The starting design was a nanobody directed at an archaeal protein containing a TrmB transcription regulator N-terminal domain. It sat against the target's β-strands, touching them with its framework and all three CDR loops.

Target sequence: MDSLNNEKKIEFQTVEELMMAPEPNFNDVIRCVFKIKDYEIEVYFYLLDHPKSTIAEVSESLKKDRSSIQRSIQTLKDKGMINRKFRVLGVGGFTYIYIALPLEETKKIMERELQIWYNMMNGLVMSFEKANR

Starting nanobody: QVQLQESGGGLVQAGGSLRLSCAASGRTDSIDLMGWFRQAPGTEREFVAAIYVRDGSTYYADSVKGRFTISIDKAKNTVYLQMNSLKPEDTAVYYCAADVEISTGQYGDYWGQGTQVTVSS

Predicted complex (target, then binder):
């Protein structure tokens, strides 16, 4: 019964949860579409409010260790929710800064993914022909 | 949207010179900064040099100052790294990188495939 572990880990039955929820909120949709945890959502919104932050600045502001922030940032970057940019320091060093995808662009992605899901499900429903089975 | 192709790597004796090139293609009008990074096996990627496209300002890691020179040919969208007085410690894969503003509020960094530089003692 891997579906129970599936629900816990990703895991979600997040689409099912949305369908059954009487009052889902915006974060429920983000978790479903991007398959990320509340921790990553917190980092994403922090970067929306504080663009061009370093990992050290995020870690300090959210009071979470750098390793955890680093992993969350990698997840968000892999999902396309943030971008990385290098910043040259004046005396020959560099650092990475992180910029959240603007909220309106994130919403566009969410809309597209939900529409794709709907089209796939509706196509399965409408194409069924009992007599031909 | 932006593709970077490095060239010019190879094997060279210590004290020698090598010139790397990085040609950018695609939507190059949005490139703000180009630079070079390097990575030896088992190490983290290290900044080498960068140049701002608009004003030509250059920046260097302390380890290469006075030995390496970055330059740009805007007409060819090509960045060069002239490496002089090479040392065995300069042995690494050299990556070209570009920072791009894709649209208002959207940024991305793009990387080439890398070119091997080997400095023998």
């Amino acid at each position: 019964m891997d579906s129970l572990n599936n629900e816990k880990k990703i895991e979600f039955q997040t689409v099912e949860e949305l369908m059954m929820a009487p009052e889902p909120n915006f974060n429920d949709v983000i978790r479903c579409v991007f398959k990320i945890k509340d921790y990553e959502i917190e980092v994403y919104f922090y970067l929306l409010d504080h663009p061009k932050s370093t990992i050290a600045e995020v870690s300090e502001s959210l009071k979470k260790d750098r390793s955890s922030i680093q992993r969350s940032i990698q997840t968000l970057k892999d999902k396309g929710m943030i971008n990385r940019k290098f910043r040259v320091l004046g005396v020959g060093g560099f650092t990475y800064i992180y910029i959240a995808l603007p909220l309106e662009e994130t919403k566009k992605i969410m809309e597209r993914e939900l529409q794709i899901w709907y089209n796939m499900m509706n196509g399965l429903v409408m194409s069924f022909e009992k007599a031909n089975r | 949207q932006v593709q970077l192709q490095e060239s010019g790597g190879g094997l060279v004796q210590a004290g020698g010179s090598l010139r790397l090139s990085c040609a950018a293609s695609g939507r190059t009008d949005s490139i703000d900064l180009m630079g070079w990074f390097r990575q030896a096996p088992g190490t983290e990627r290290e900044f080498v040099a960068a140049i701002y496209v608009r004003d030509g300002s250059t920046y260097y890691a302390d380890s290469v100052k006075g030995r390496f020179t970055i330059s740009i040919d805007k007409a060819k969208n090509t960045v060069y790294l002239q490496m002089n007085s090479l040392k065995p410690e300069d042995t690494a894969v050299y990556y070209c990188a570009a920072d791009v503003e894709i649209s208002t509020g959207q940024y991305g960094d793009y990387w080439g495939q890398g070119t091997q530089v080997t400095v023998s003692s």

Residues are numbered sequentially along each chain, without an antibody scheme. Every structure and outcome here came from a model's prediction of the interface, and none from an experiment.

The binder's L33, F37, A97 and D99 gathered around target F86, while its F47 and Y59 lay against target V88 and the loop beyond. Further along CDR3, Q106 met target L101 and P102, Y107 met target N83, K85 and I99, and D109 paired with target R84.

Round 1 combined L33P, G105S and D109L. L33 had rested on target F86, G105 had grazed target I99, A100 and P102, and D109 had formed a salt bridge with target R84. The predicted effect was negative, and the model could not place the variant reliably. Leucine cannot pair with arginine, and proline may have strained CDR1, but the effects could not be separated.

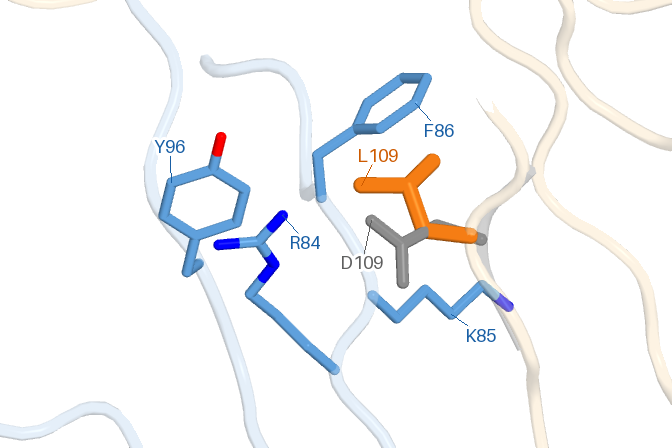
D109L is overlaid on the starting pose near target R84, K85, F86 and Y96, with the old side chain gray, the new one orange and the target blue. Only one of the repeated predictions is pictured each time, with dashes for its possible hydrogen bonds; the text counts only contacts that most of the models share.

Round 2 tried D99T, G108Q and D109K in CDR3. D99 had touched target K85 and F86 and hydrogen-bonded to the F86 backbone, while G108 had brushed target R84, the partner of D109. The variant scored below the current lead and had no dependable pose. Trading both aspartates away and adding a lysine may have suited this positively charged patch poorly.

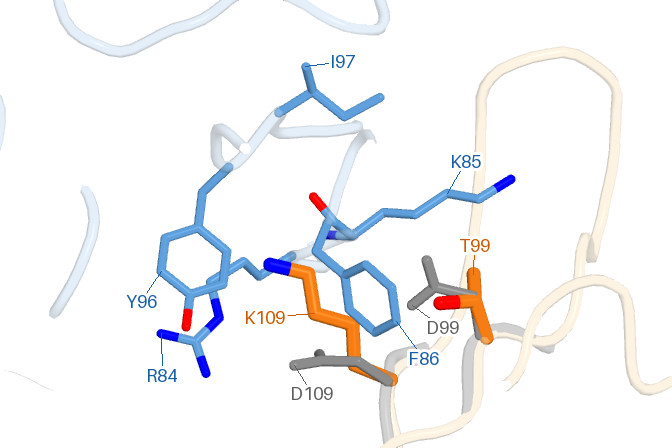
D99T and D109K are overlaid on the starting pose near target R84, K85, F86 and Y96.

Round 3 paired Y59F, in CDR2 against target V88 and G90, with D99W, at the hydrogen bond to target F86. By the model, this variant was less likely to bind, and its placement was uncertain. Y59F removed only a hydroxyl, so the bulky tryptophan was the likelier cause.

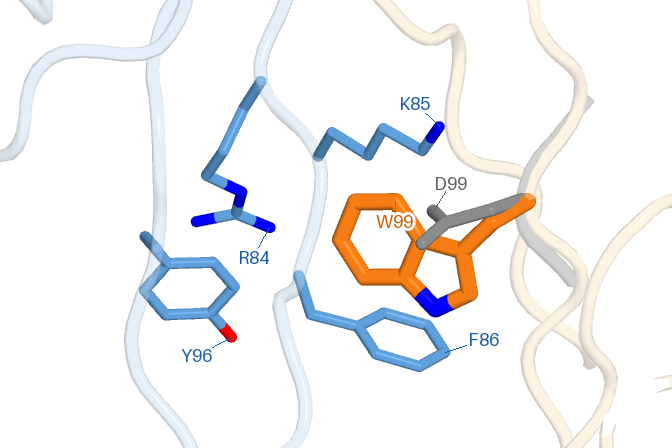
D99W is overlaid on the starting pose near target R84, K85 and F86.

Round 4 made L33V, Y107N and D109E. L33 had touched target F86 and D109 target R84, while Y107 had leaned on target K85 and I99 and hydrogen-bonded through its backbone to target N83. The set was predicted to be damaging, leaving no trustworthy pose. Glutamate kept the charge, so the smaller side chains at 33 and 107 may have mattered more.

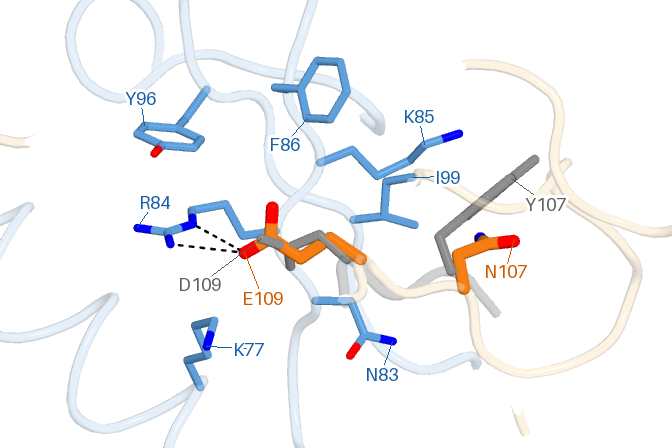
Y107N and D109E are shown with target N83, R84, K85 and I99.

Round 5 introduced A98V and T104L, at CDR3 residues that had only grazed target F86 and P102, respectively. The variant scored level with the current lead and was not kept. V98 still just reached F86, L104 found no stable partner, and binder Y59 left target G90. The extra hydrophobic bulk apparently had little to rest against.

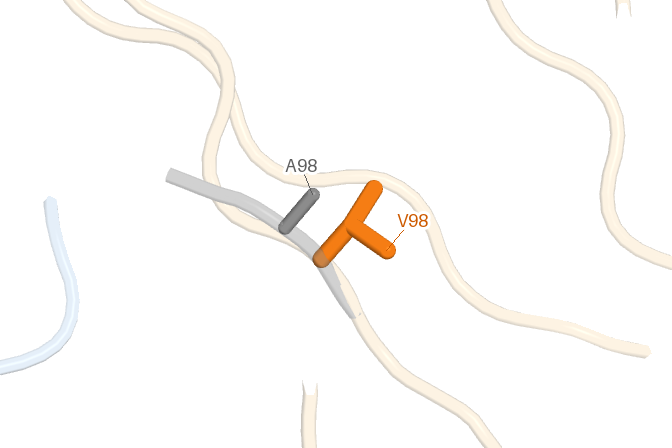
A98V is shown, with no target residue close enough to draw.

Round 6 combined A97M, against target F86, with D109Q, at the salt bridge to target R84. The pair was predicted to be tolerated, without gain, and the starting design stayed the lead. M97 kept the F86 contact, while Q109 hydrogen-bonded to the side chain and backbone of R84 and touched target Y96. Binder D99 also gained a salt bridge to target K85. These interactions may have compensated, suggesting that a charge at 109 was not essential.

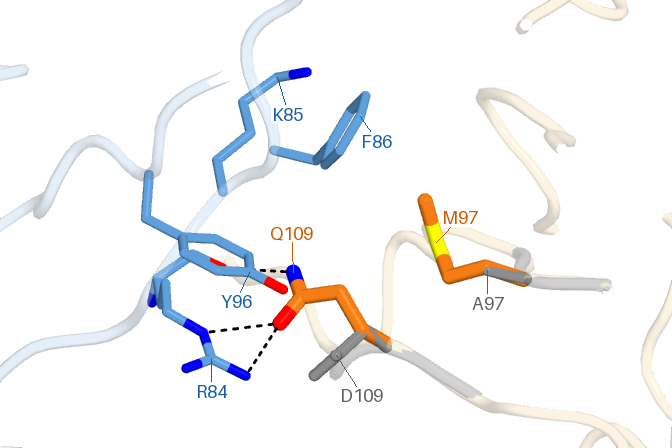
D109Q and A97M are shown near target R84, F86 and Y96, with the old binder overlaid on the new pose.

Round 7 tested D55F, D99L and T104P. D55 in CDR2 had no regular partner, D99 had lain on target K85 and F86, and T104 had skimmed target P102. The predicted effect was negative, with no settled pose. Leucine is close to aspartate in shape but has no polar tip, so the lost hydrogen bond was a plausible cause.

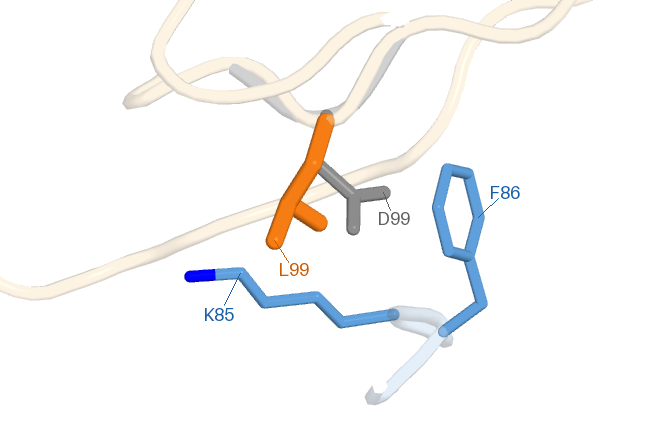
D99L is overlaid on the starting pose near target K85 and F86.

Round 8 made D99N, at that same hydrogen bond to target F86, and G105V, where glycine had hardly reached target I99, A100 and P102. The variant scored far above the starting design and became the current lead. N99 preserved the aspartate's contacts, and V105 settled against target L101 and helical E105. Binder E101 gained a salt bridge to target K85, and Y107 added contact with target N83 and a hydrogen bond to the target I99 backbone. Asparagine probably kept the polar fit while valine added surface, though neither was tested alone.

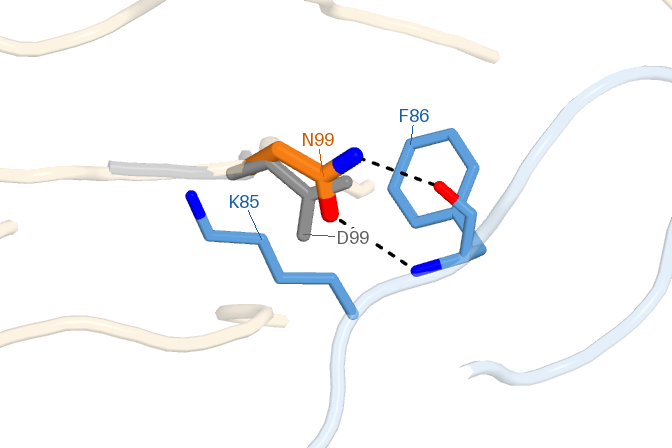
D99N is shown with target K85 and F86.

Round 9 tried A98I, T104S and G108D. A98 had grazed target F86, T104 now rested on target P102, and G108 lay lightly along target N83 to K85. The set was predicted to be damaging. I98 and D108 made only glancing contacts and S104 no lasting ones, while binder V105 slid from target L101 and E105 to P102. The larger residues may have shifted CDR3.

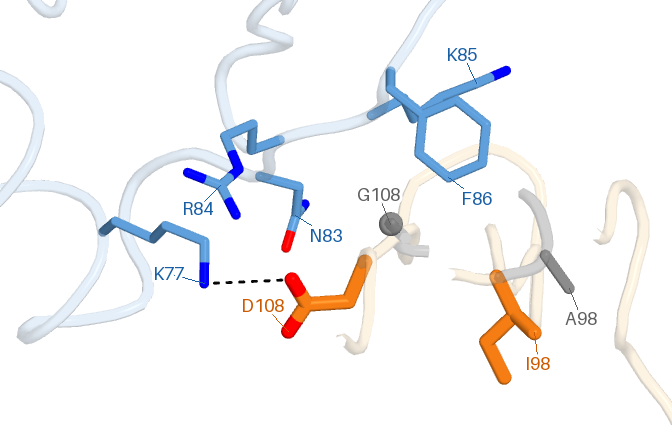
G108D and A98I are shown with target K77, R84 and F86.

Round 10 combined N99I, V105Y and Y107L. N99 had held target K85 and F86, V105 had met target L101 and E105, and Y107 had hydrogen-bonded to target N83 and the backbone of target I99 and L101. By the model, the variant was far less likely to bind, and no reliable pose emerged. Isoleucine and leucine lack side-chain hydrogen bonds, so both CDR3 anchors were probably weakened together.

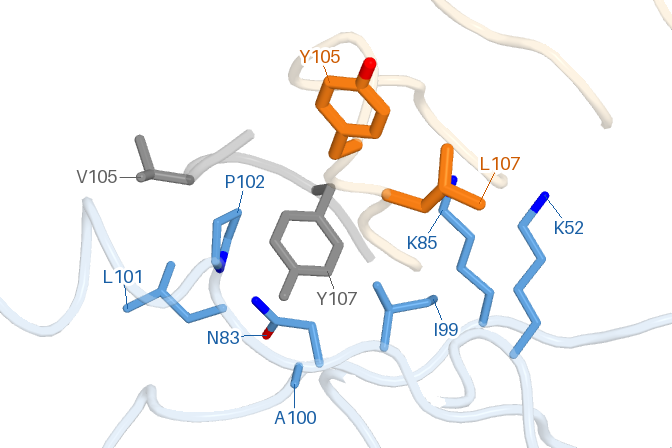
Y107L and V105Y are overlaid on the lead's pose near target N83, I99, L101 and P102.

Round 11 introduced D32E and M34V, at CDR1 residues with no consistent target contact, and T104S, against target P102. The combination was predicted to be advantageous and became the current lead. E32 formed a salt bridge with target K85, V34 grazed target F86, and S104 lightly touched target L101, P102 and E105. Glutamate's longer reach offered the simplest explanation, although it was not isolated.

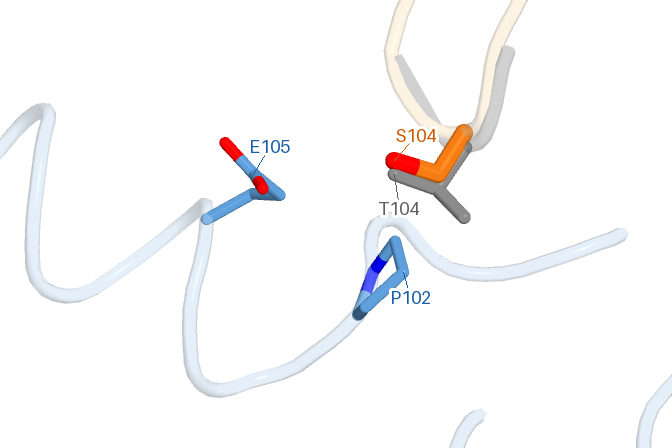
T104S is shown with target P102 and E105.

Round 12 tested L33I, against target F86, with S104P and V105G, both beside target L101 and E105. The predicted effect was neutral, and the lead was unchanged. I33 kept its contact, whereas P104 and G105 lost theirs and binder E101 released target K85. Binder Q106 gained hydrogen bonds to target N83 and A100, perhaps offsetting the losses. Valine at 105 thus appeared replaceable in this setting.

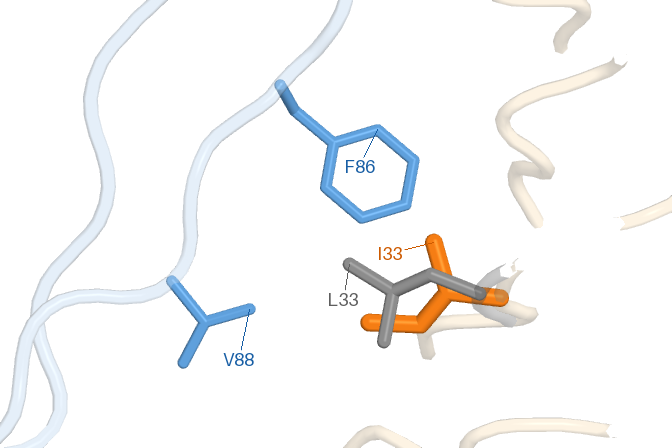
L33I is shown with target F86 and V88.

Round 13 paired S104P with G108E. The serine had skimmed target L101, P102 and E105, and the glycine target N83 to K85. The variant scored below the current lead. E108 hydrogen-bonded to target N83, but P104 sat clear of the target, and binder E101 and V105 lost their partners. Since proline had been tolerated in round 12, a side chain at 108 may have disturbed the loop.

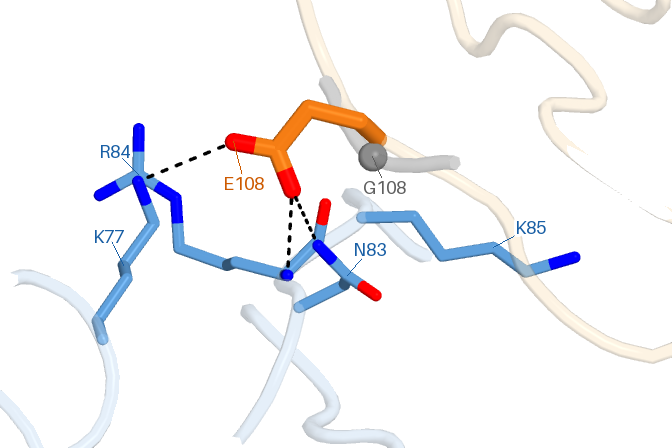
G108E is shown with target K77, N83, R84 and K85.

Round 14 made Y52F, E101K and V105F. Y52 in CDR2 had grazed target V88, E101 had paired with target K85, and V105 had rested on target L101 and E105. The predicted effect was negative. F52 and K101 held no contacts. F105 touched target P102 and E105 and took over the backbone hydrogen bond to target N83, while binder Y107 lost its hydrogen bonds. Charge reversal and added bulk probably rearranged CDR3.

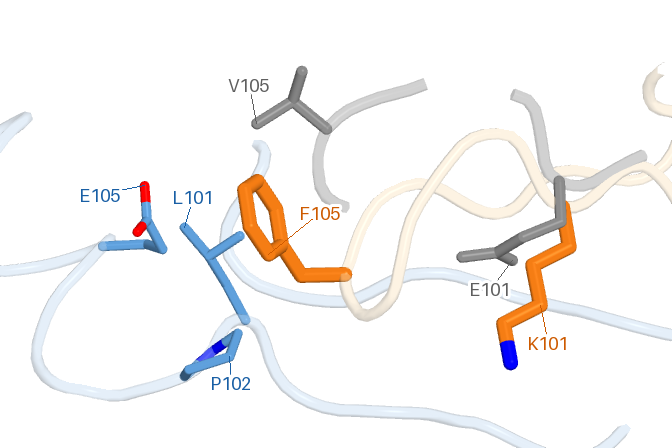
V105F and E101K are shown near target L101, P102 and E105, with the old binder overlaid on the new pose.

Round 15 combined A50L in CDR2 and V100R in CDR3, where the old residues had just reached target V88 and K85, respectively. The pair was predicted to be severely damaging, and the model found no convincing pose. Leucine may have crowded V88, and arginine may have repelled K85.

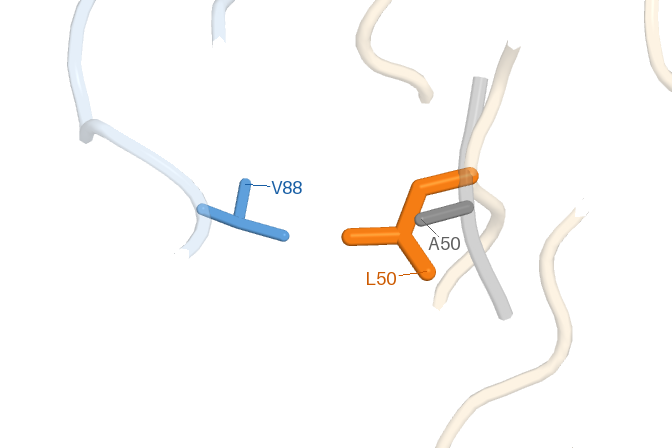
A50L is shown with target V88.

The best design came from round 11 and carried D32E, M34V, D99N, T104S and G105V. It scored far above the start, with moderate confidence in its predicted interface.

Final nanobody: QVQLQESGGGLVQAGGSLRLSCAASGRTDSIELVGWFRQAPGTEREFVAAIYVRDGSTYYADSVKGRFTISIDKAKNTVYLQMNSLKPEDTAVYYCAANVEISSVQYGDYWGQGTQVTVSS

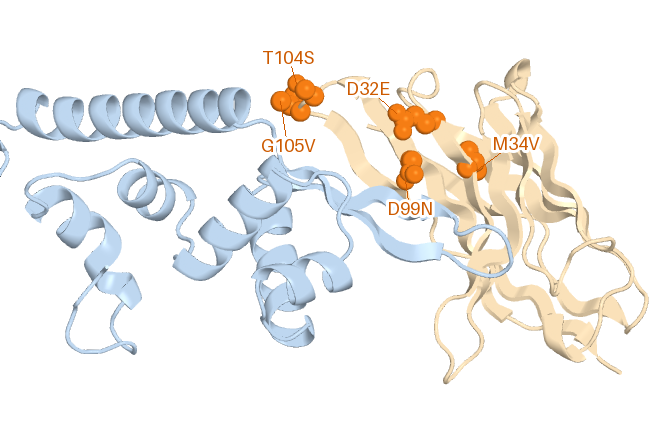
The final complex is shown with the target pale blue, the binder pale orange and the mutated side chains as orange spheres.

Overall, the predictions favored hydrophobic cover for target F86, V88 and F94, supplied by binder L33, F37, F47, Y59 and A97. Along target N83 to F86 they favored polar partners: a small hydrogen-bonding residue at binder 99, best asparagine alongside V105, glutamates at 32 and 101 for target K85, and aspartate or glutamine at 109 for target R84. They also favored tyrosine at binder 107, reaching the backbone of target I99 to L101, with glycine at 108 and a compact residue at 105. The features to avoid, all inferred from combined mutations, were hydrophobic residues at binder 99, bulk at 50, 105 or 108, and positive charge facing target R84 and K85.